User: What is the target, and where does the antibody sit on it?

Expert: It is a ubiquitin-like domain-containing protein from Stentor coeruleus, possibly just one domain of it. The site spans helical surface and neighbouring loops. Structures and binding changes alike are a model's predictions, not measurements.

User: The target sequence is: MEIRIQPSEYFMSDPFTISVPYTETLENTFYTITLTLNNYQVKEMNLFYKGRKLGPMNAKLNTFGLSDGETVELRKASSSCCVLI

The starting antibody Fv, numbered sequentially along each chain, is: VH: DVQLQESGPSLVKPSQTLSLTCSVTGDSLSVPYLSWIRKFPGNRLEYMGYVFFNGATGYNPSLKSRISITRDTSKNQYYLDLNSVTTEDTATYYCANNPLNYWGQGTLVTVSA VL: DIVLTQSPATLSVTPGNSVSLSCRASQSIKKYLHWYQQKSHESPRLLIKAASQSESGIPSRFSGSGSGTDFTLSINSVETEDFGMYFCQQGKTKLLTFGGGTKLEIK

Predicted starting complex, target first:
């Protein structure tokens, strides 16, 4: 299954395509994205499909209704909460 | 929130195989693939290669005939094998995640008769 | 293969002065250029990623600029803790490459 990745401007990248198994997990899909965006960590990334944030990380992509050739948005994840004390 | 630690021998004889282990603890989401890097005397860094989470590898062409990088997913361990070593392979060896923001402490390996 | 050339090889600086370190790529790497600091007996520390994006906890006196083939790391008002080696690294390809390094030392 080929999926088009539309990165936000934070990632400084043009759109690109990844090839993943239809039953691939969301976690491994992020790892595959990092092969193209190897300057960024998975913790900086969220995927959105039709405006909905994809999760949890162990969910398989086929549970989100993704089809071959569809586009998902790659957005910057929120920073981890700071420890004040 | 990831710790990496190299382990293995500090002394290897010429023509032998250098074998190192990288042990990863903490957040697995921070290690999409694992890289091996070495620093020679004189402070030159050389990227040796990587192993991806699905087992795929990429090797520096200068090492391609001698290097193997593997992993054991059940142990969160990654392995470097460099065969037929010479004194020119004396270096400090590091494992690191990609994008190289978490590094192990490094281990000095001396190749000497 | 992408070659990174760092210059100068050595910079001698009095604390309080500002310096600029150069890294040039043999072909365009867009903004996929990272800067590392390595002090004696320490592992490399990521300072700047993607040419200009500062890592969390990095002092504001460090900044990066450039794109394509020409990149600069600037250190405003160098402090004594800043002395050590500085490396650039390209992340355009899966097989990464490092520059030869610049040694920053006290004048």
């Amino acid at each position: 299954m080929e999926i088009r990745i539309q990165p936000s401007e934070y990632f400084m990248s043009d759109p690109f395509t990844i090839s993943v198994p239809y039953t691939e997990t969301l976690e491994n899909t992020f790892y595959t994205i990092t092969l193209t965006l190897n300057n960024y960590q998975v913790k900086e990334m969220n995927l959105f499909y039709k405006g909905r944030k994809l999760g949890p990380m162990n969910a398989k992509l086929n549970t989100f209704g993704l089809s071959d050739g569809e586009t998902v948005e790659l957005r910057k994840a929120s920073s981890s909460c700071c420890v004040l004390i | 929130d990831v710790q990496l630690q190299e382990s293995g021998p500090s002394l290897v004889k010429p023509s032998q195989t250098l074998s190192l282990t990288c042990s990863v603890t903490g957040d697995s989401l921070s290690v999409p693939y694992l890289s091996w890097i070495r620093k020679f005397p004189g402070n030159r860094l050389e990227y040796m290669g990587y192993v991806f989470f699905n087992g795929a590898t990429g090797y520096n062409p200068s090492l391609k005939s001698r290097i193997s990088i593997t992993r054991d997913t059940s142990k969160n361990q990654y392995y470097l094998d460099l065969n037929s070593v010479t004194t020119e392979d004396t270096a400090t060896y590091y494992c690191a995640n990609n994008p190289l923001n978490y590094w192990g402490q490094g281990t000095l390996v001396t190749v000497s008769a | 293969d992408i070659v990174l050339t760092q210059s100068p090889a050595t910079l001698s600086v009095t604390p309080g002065n500002s310096v600029s370190l150069s890294c040039r790529a043999s072909q365009s790497i867009k903004k996929y250029l990272h800067w590392y600091q390595q002090k004696s007996h320490e592992s490399p520390r990521l300072l700047i990623k993607a040419a200009s994006q500062s890592e969390s906890g990095i002092p504001s006196r460090f900044s990066g600029s450039g794109s394509g083939t020409d990149f600069t790391l600037s250190i405003n008002s160098v402090e004594t803790e800043d002395f050590g080696m500085y490396f650039c690294q390209q992340g355009k390809t899966k097989l990464l490459t490092f520059g030869g390094g610049t040694k920053l030392e006290i004048k």

The first design combines heavy-chain S30N and F53L. S30 grazes target Q41, and F53 rests against target N28 and Y31. Where does it stand relative to this starting baseline?

Expert: Far behind, by prediction, with no reliable pose. Losing the ring beside target Y31 may hurt, but the two mutations cannot be separated.

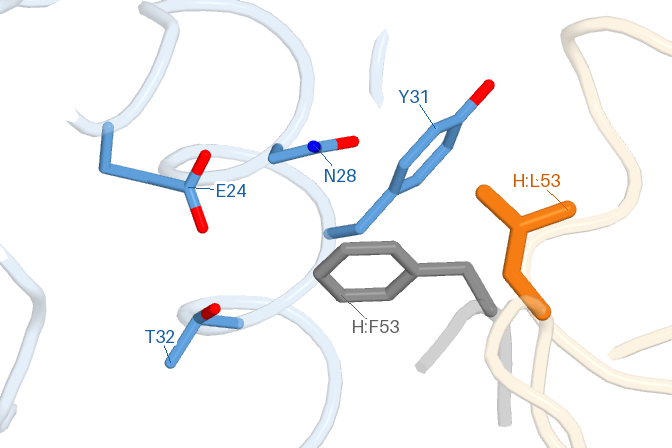
Heavy-chain F53L near target N28 and Y31, with the old side chain gray, the new one orange and target residues blue. In every panel, a dashed line is a polar contact in that particular model; the discussion ignores those that don't recur across predictions.

User: Would heavy-chain F53V with light-chain G91R bind better or worse? F53 has those same contacts, and G91's backbone hydrogen-bonds to target N38.

Expert: Worse, the model predicts, and the pose is uncertain. Valine removes the ring while arginine adds bulk and charge, so either could be responsible.

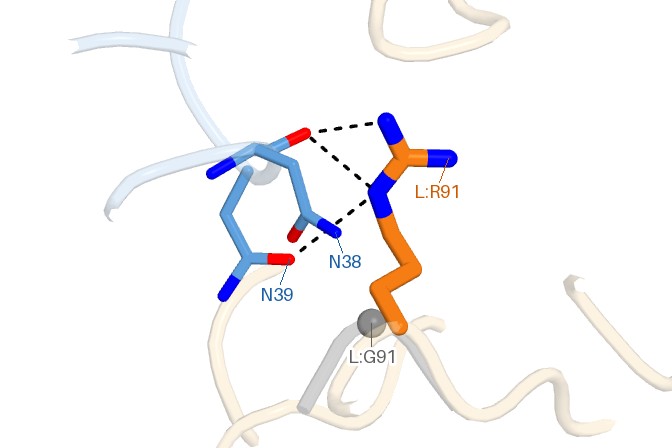
Light-chain G91R beside target N38 and N39.

User: Heavy-chain P99, in CDR-H3, lies against target N39 and Q41. What happens with P99R?

Expert: Predicted binding gets much weaker, and no trustworthy pose emerges. A long, charged side chain probably cannot fit so close to this target loop.

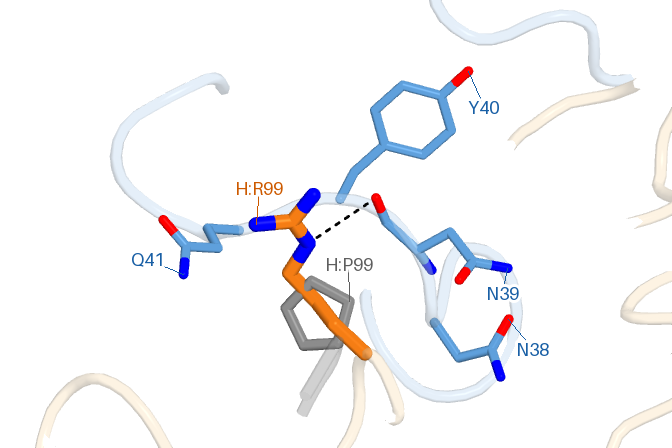
Heavy-chain P99R beside target N39 and Q41.

User: Heavy-chain S28 only brushes target Y31. Is S28H worth synthesizing for tighter binding?

Expert: Probably not; predicted binding is about unchanged. Histidine hydrogen-bonds to target E27, and its backbone to Y31, but such bonds may merely replace bonds to water.

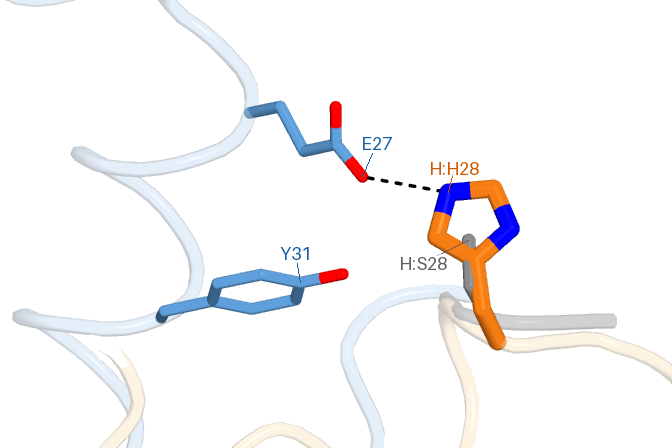
Heavy-chain S28H near target E27 and Y31.

User: Where does light-chain G91D alone stand, given glycine's backbone bond to target N38?

Expert: Far behind the baseline in the prediction, without a credible pose. This CDR-L3 position may lack room for a side chain, or need glycine's backbone flexibility.

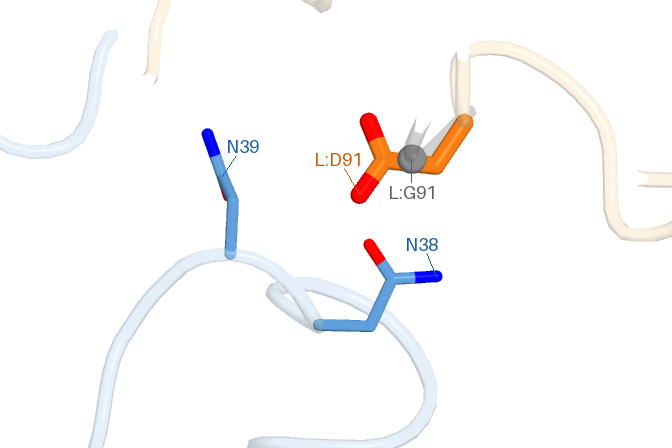
Light-chain G91D beside target N38 and N39.

User: Light-chain Y32 hydrogen-bonds to the backbone of target M12, and light-chain K94 leans on target L35. Is Y32F with K94R better or worse?

Expert: Neither; the prediction is about the same. F32 trades the bond for packing on target N39, while R94 keeps L35 and bonds to its backbone. Light-chain K30 loses its salt bridge to target D14. Gains and losses may cancel, so the baseline stays.

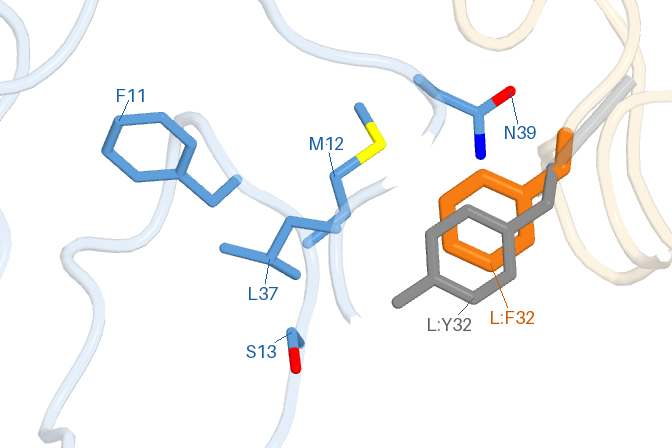
Light-chain Y32F near target M12 and N39.

User: What happens with heavy-chain S30D and F53Y? S30 still skims target Q41, and F53 contacts target N28 and Y31.

Expert: Predicted binding improves, making this the baseline. Y53 packs against target Y31 and L35 and hydrogen-bonds to T32, while D30 lightly touches target Q41 and K43. An added hydroxyl and a negative charge near lysine are both plausible benefits, but neither is isolated.

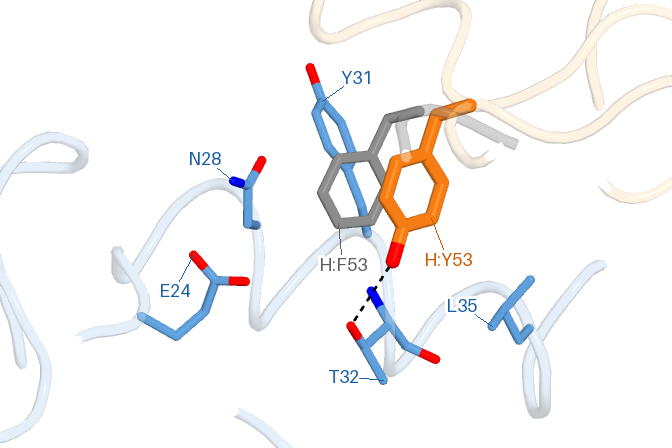
Heavy-chain F53Y near target Y31, T32 and L35.

User: Light-chain K31 packs against target M12. Is K31R worth making?

Expert: Probably not; modelled binding holds level. Arginine keeps that contact, presumably because both residues offer methionine a long aliphatic stem.

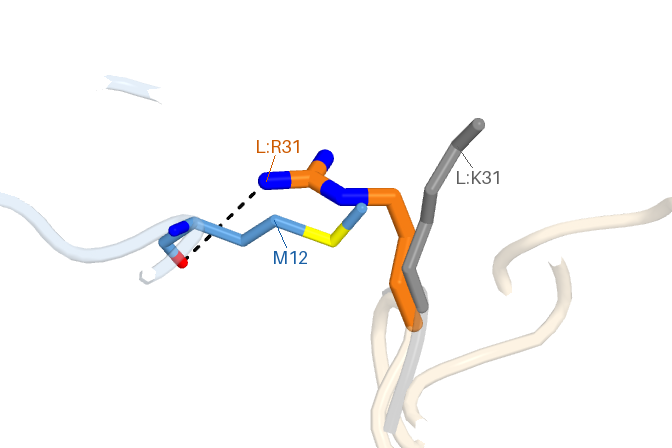
Light-chain K31R beside target M12.

User: Where does light-chain Y32T stand, replacing the tyrosine bonded to target M12's backbone?

Expert: Behind the baseline, as predicted by the model. Threonine makes no lasting target contact. Since phenylalanine is tolerated alongside K94R, the ring probably matters more than the hydroxyl.

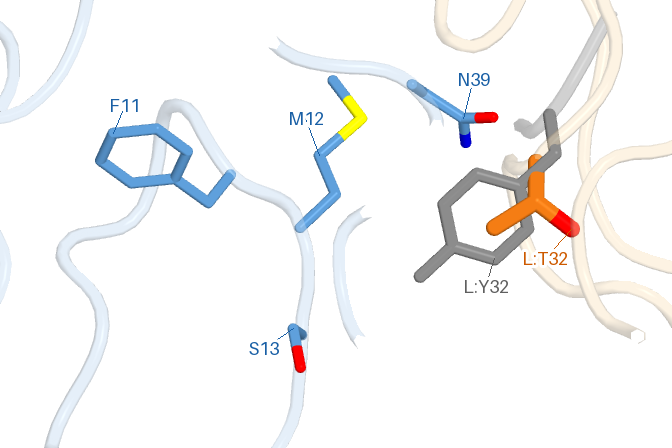
Light-chain Y32T near target M12 and N39.

User: Heavy-chain N54 just reaches target L35, and light-chain G91's backbone now bonds to target N39. Is heavy-chain N54L with light-chain G91E better or worse?

Expert: Much worse in the prediction, with no dependable pose. The G91D result makes glutamate the likelier cause, though N54L is not tested alone.

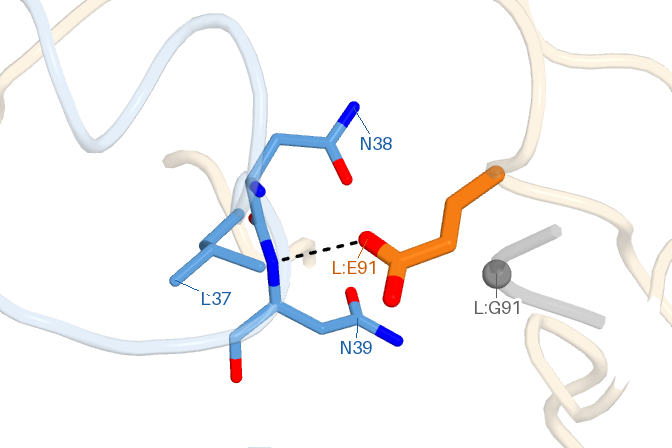
Light-chain G91E near target L37, N38 and N39.

User: What happens with heavy-chain P99A, where proline sits against target N39 and Q41?

Expert: Predicted binding improves, and A99 joins the baseline. It packs on target N39 and forms a backbone hydrogen bond to it, while heavy-chain Y33 and Y50 settle against target L35. Unlike arginine, alanine is small, and unlike proline it has a backbone NH, which may together explain the gain.

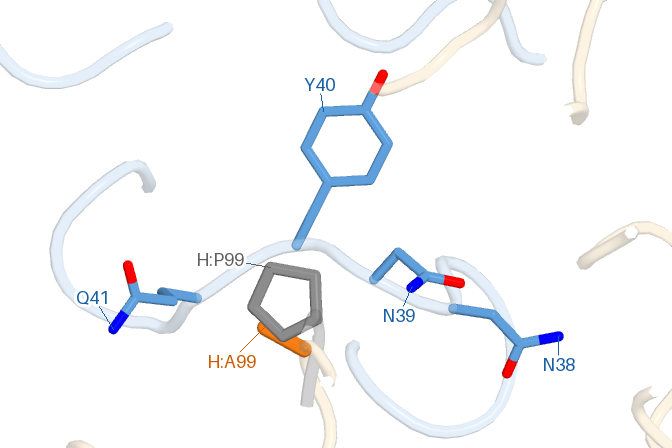
Heavy-chain P99A beside target N39, Y40 and Q41.

User: Heavy-chain P32 now packs against target Y31 and T34. Is P32G worth synthesizing?

Expert: Likely yes; predicted binding is tighter, so it is carried forward. Glycine hardly touches target Y31, but heavy-chain D30's backbone now bonds to target Q41, and heavy-chain N98 bonds to target N38's backbone. Removing proline may let CDR-H1 settle more comfortably.

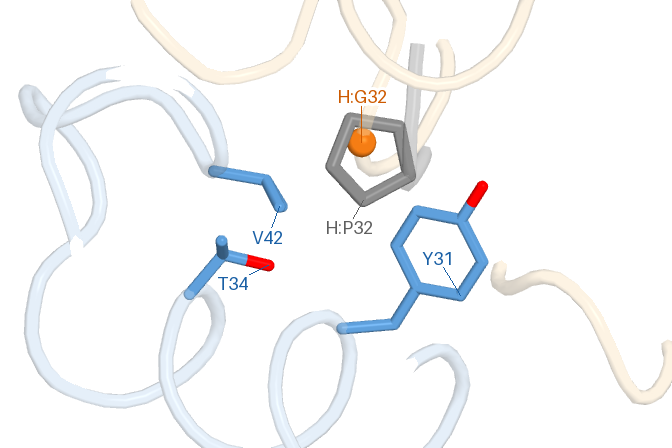
Heavy-chain P32G near target Y31 and T34.

User: Heavy-chain Y53 now hydrogen-bonds to target E24 and packs against N28 and Y31. Where does Y53H stand?

Expert: It is predicted to trail the baseline. Histidine retains the packing but loses the E24 bond, probably for lack of reach. A new salt bridge from heavy-chain D30 to target K43 does not compensate.

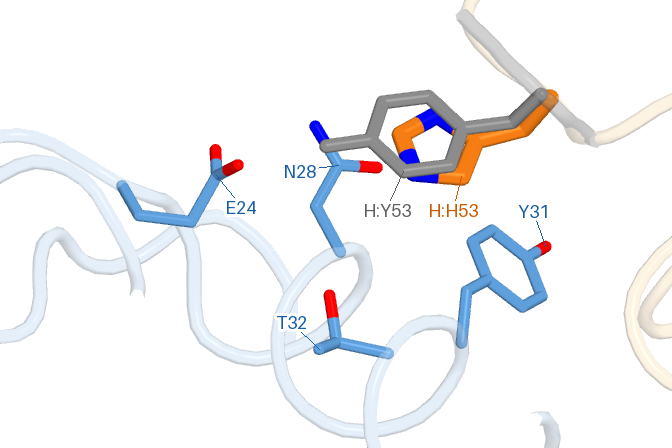
Heavy-chain Y53H near target E24, N28 and Y31.

User: Heavy-chain G58, in CDR-H2, has no persistent target contact. Would G58F bind better or worse?

Expert: Better, by prediction, and it becomes the baseline. Phenylalanine makes no stable target contact either, and light-chain H34 loses a hydrogen bond to target N39. The contacts do not explain this gain.

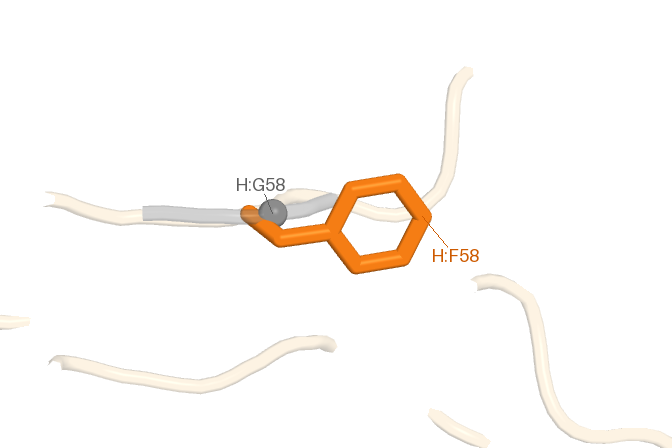
Heavy-chain G58F, with no target residue close enough to draw.

User: Light-chain I29 also lacks a steady target contact. What happens with I29V?

Expert: Nothing much; predicted binding is roughly unchanged. Valine likewise stays clear of the target, so I29 remains.

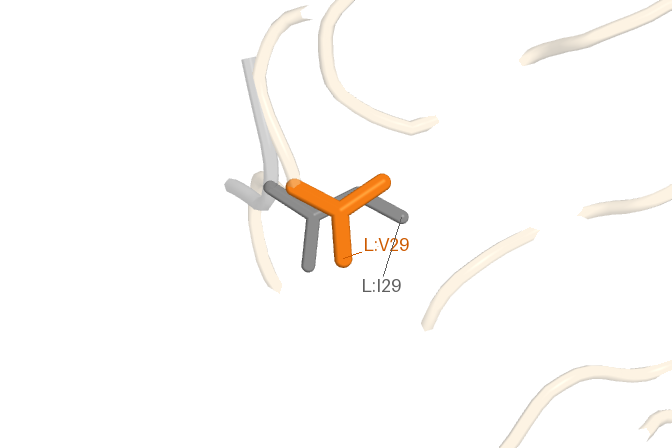
Light-chain I29V, with no target residue close enough to draw.

User: Heavy-chain Y33 rests on target T34 and L35. Is Y33R worth making?

Expert: No, it is predicted to bind far worse. Arginine still touches target L35 and bonds to the backbones of T34 and N38, but heavy-chain L29 loses its packing on target Y31 and M57. A flexible, charged side chain is probably a poor substitute for a ring on this largely nonpolar patch.

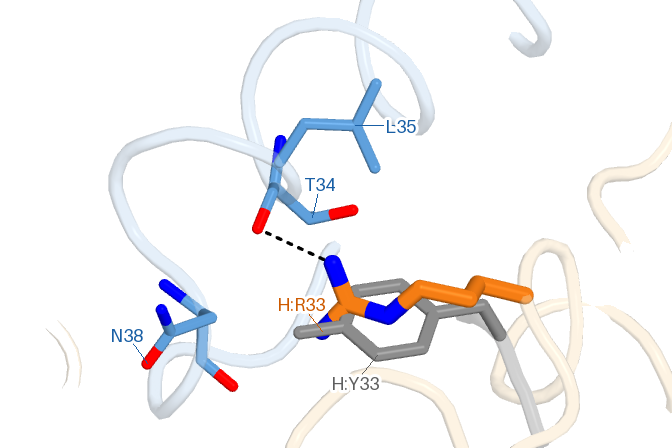
Heavy-chain Y33R near target T34, L35 and N38.

User: Heavy-chain D30 now packs against target K43, forms a salt bridge with it, and bonds through its backbone to target Q41. Where does D30Y stand?

Expert: Behind the baseline in predicted binding. Tyrosine keeps the packing and backbone bond but loses the salt bridge, and heavy-chain D1 and Y102 also lose their bonds to K43. That lysine seems to favor an acidic partner.

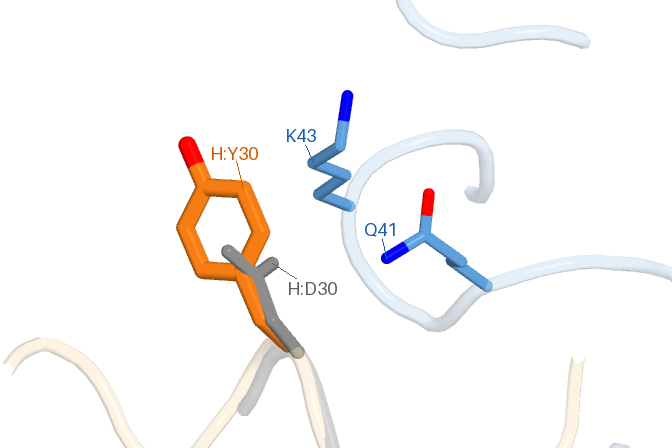
Heavy-chain D30Y beside target Q41 and K43.

User: Which design is best overall?

Expert: The one carrying heavy-chain S30D, P32G, F53Y, G58F and P99A, with the light chain unchanged. It is predicted to bind far better than the start, with a confidently modelled interface.

Its sequence is: VH: DVQLQESGPSLVKPSQTLSLTCSVTGDSLDVGYLSWIRKFPGNRLEYMGYVFYNGATFYNPSLKSRISITRDTSKNQYYLDLNSVTTEDTATYYCANNALNYWGQGTLVTVSA VL: DIVLTQSPATLSVTPGNSVSLSCRASQSIKKYLHWYQQKSHESPRLLIKAASQSESGIPSRFSGSGSGTDFTLSINSVETEDFGMYFCQQGKTKLLTFGGGTKLEIK

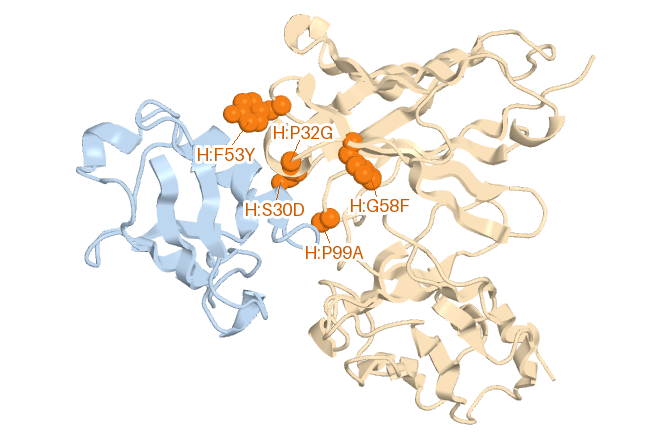
The final complex, with the target pale blue, the binder pale orange and side chains that differ from the start as orange spheres.

User: So what does this target want from a binder?

Expert: The predictions favor aromatic cover for the helical face around target Y31 and L35, supplied by heavy-chain Y33, Y50, F52 and Y53, with Y53 also reaching target E24. Target K43 suits an acid at heavy-chain 30.

Against the target's N38 to Q41 stretch, they favor small residues, alanine at heavy-chain 99 and glycine at light-chain 91, alongside hydrogen bonds from heavy-chain N98 and N101. Light-chain K30 and K49 pair with target D14 and E44, and light-chain Q53 contacts target Y10, M12 and Y40. Heavy-chain G32 and F58 and a ring at light-chain 32 are also favored, though they make little direct contact in the final model.

The changes to avoid, by prediction, are charged side chains at light-chain 91, arginine at heavy-chain 33 or 99, and a smaller residue in place of heavy-chain Y53. New hydrogen bonds alone do not ensure tighter predicted binding.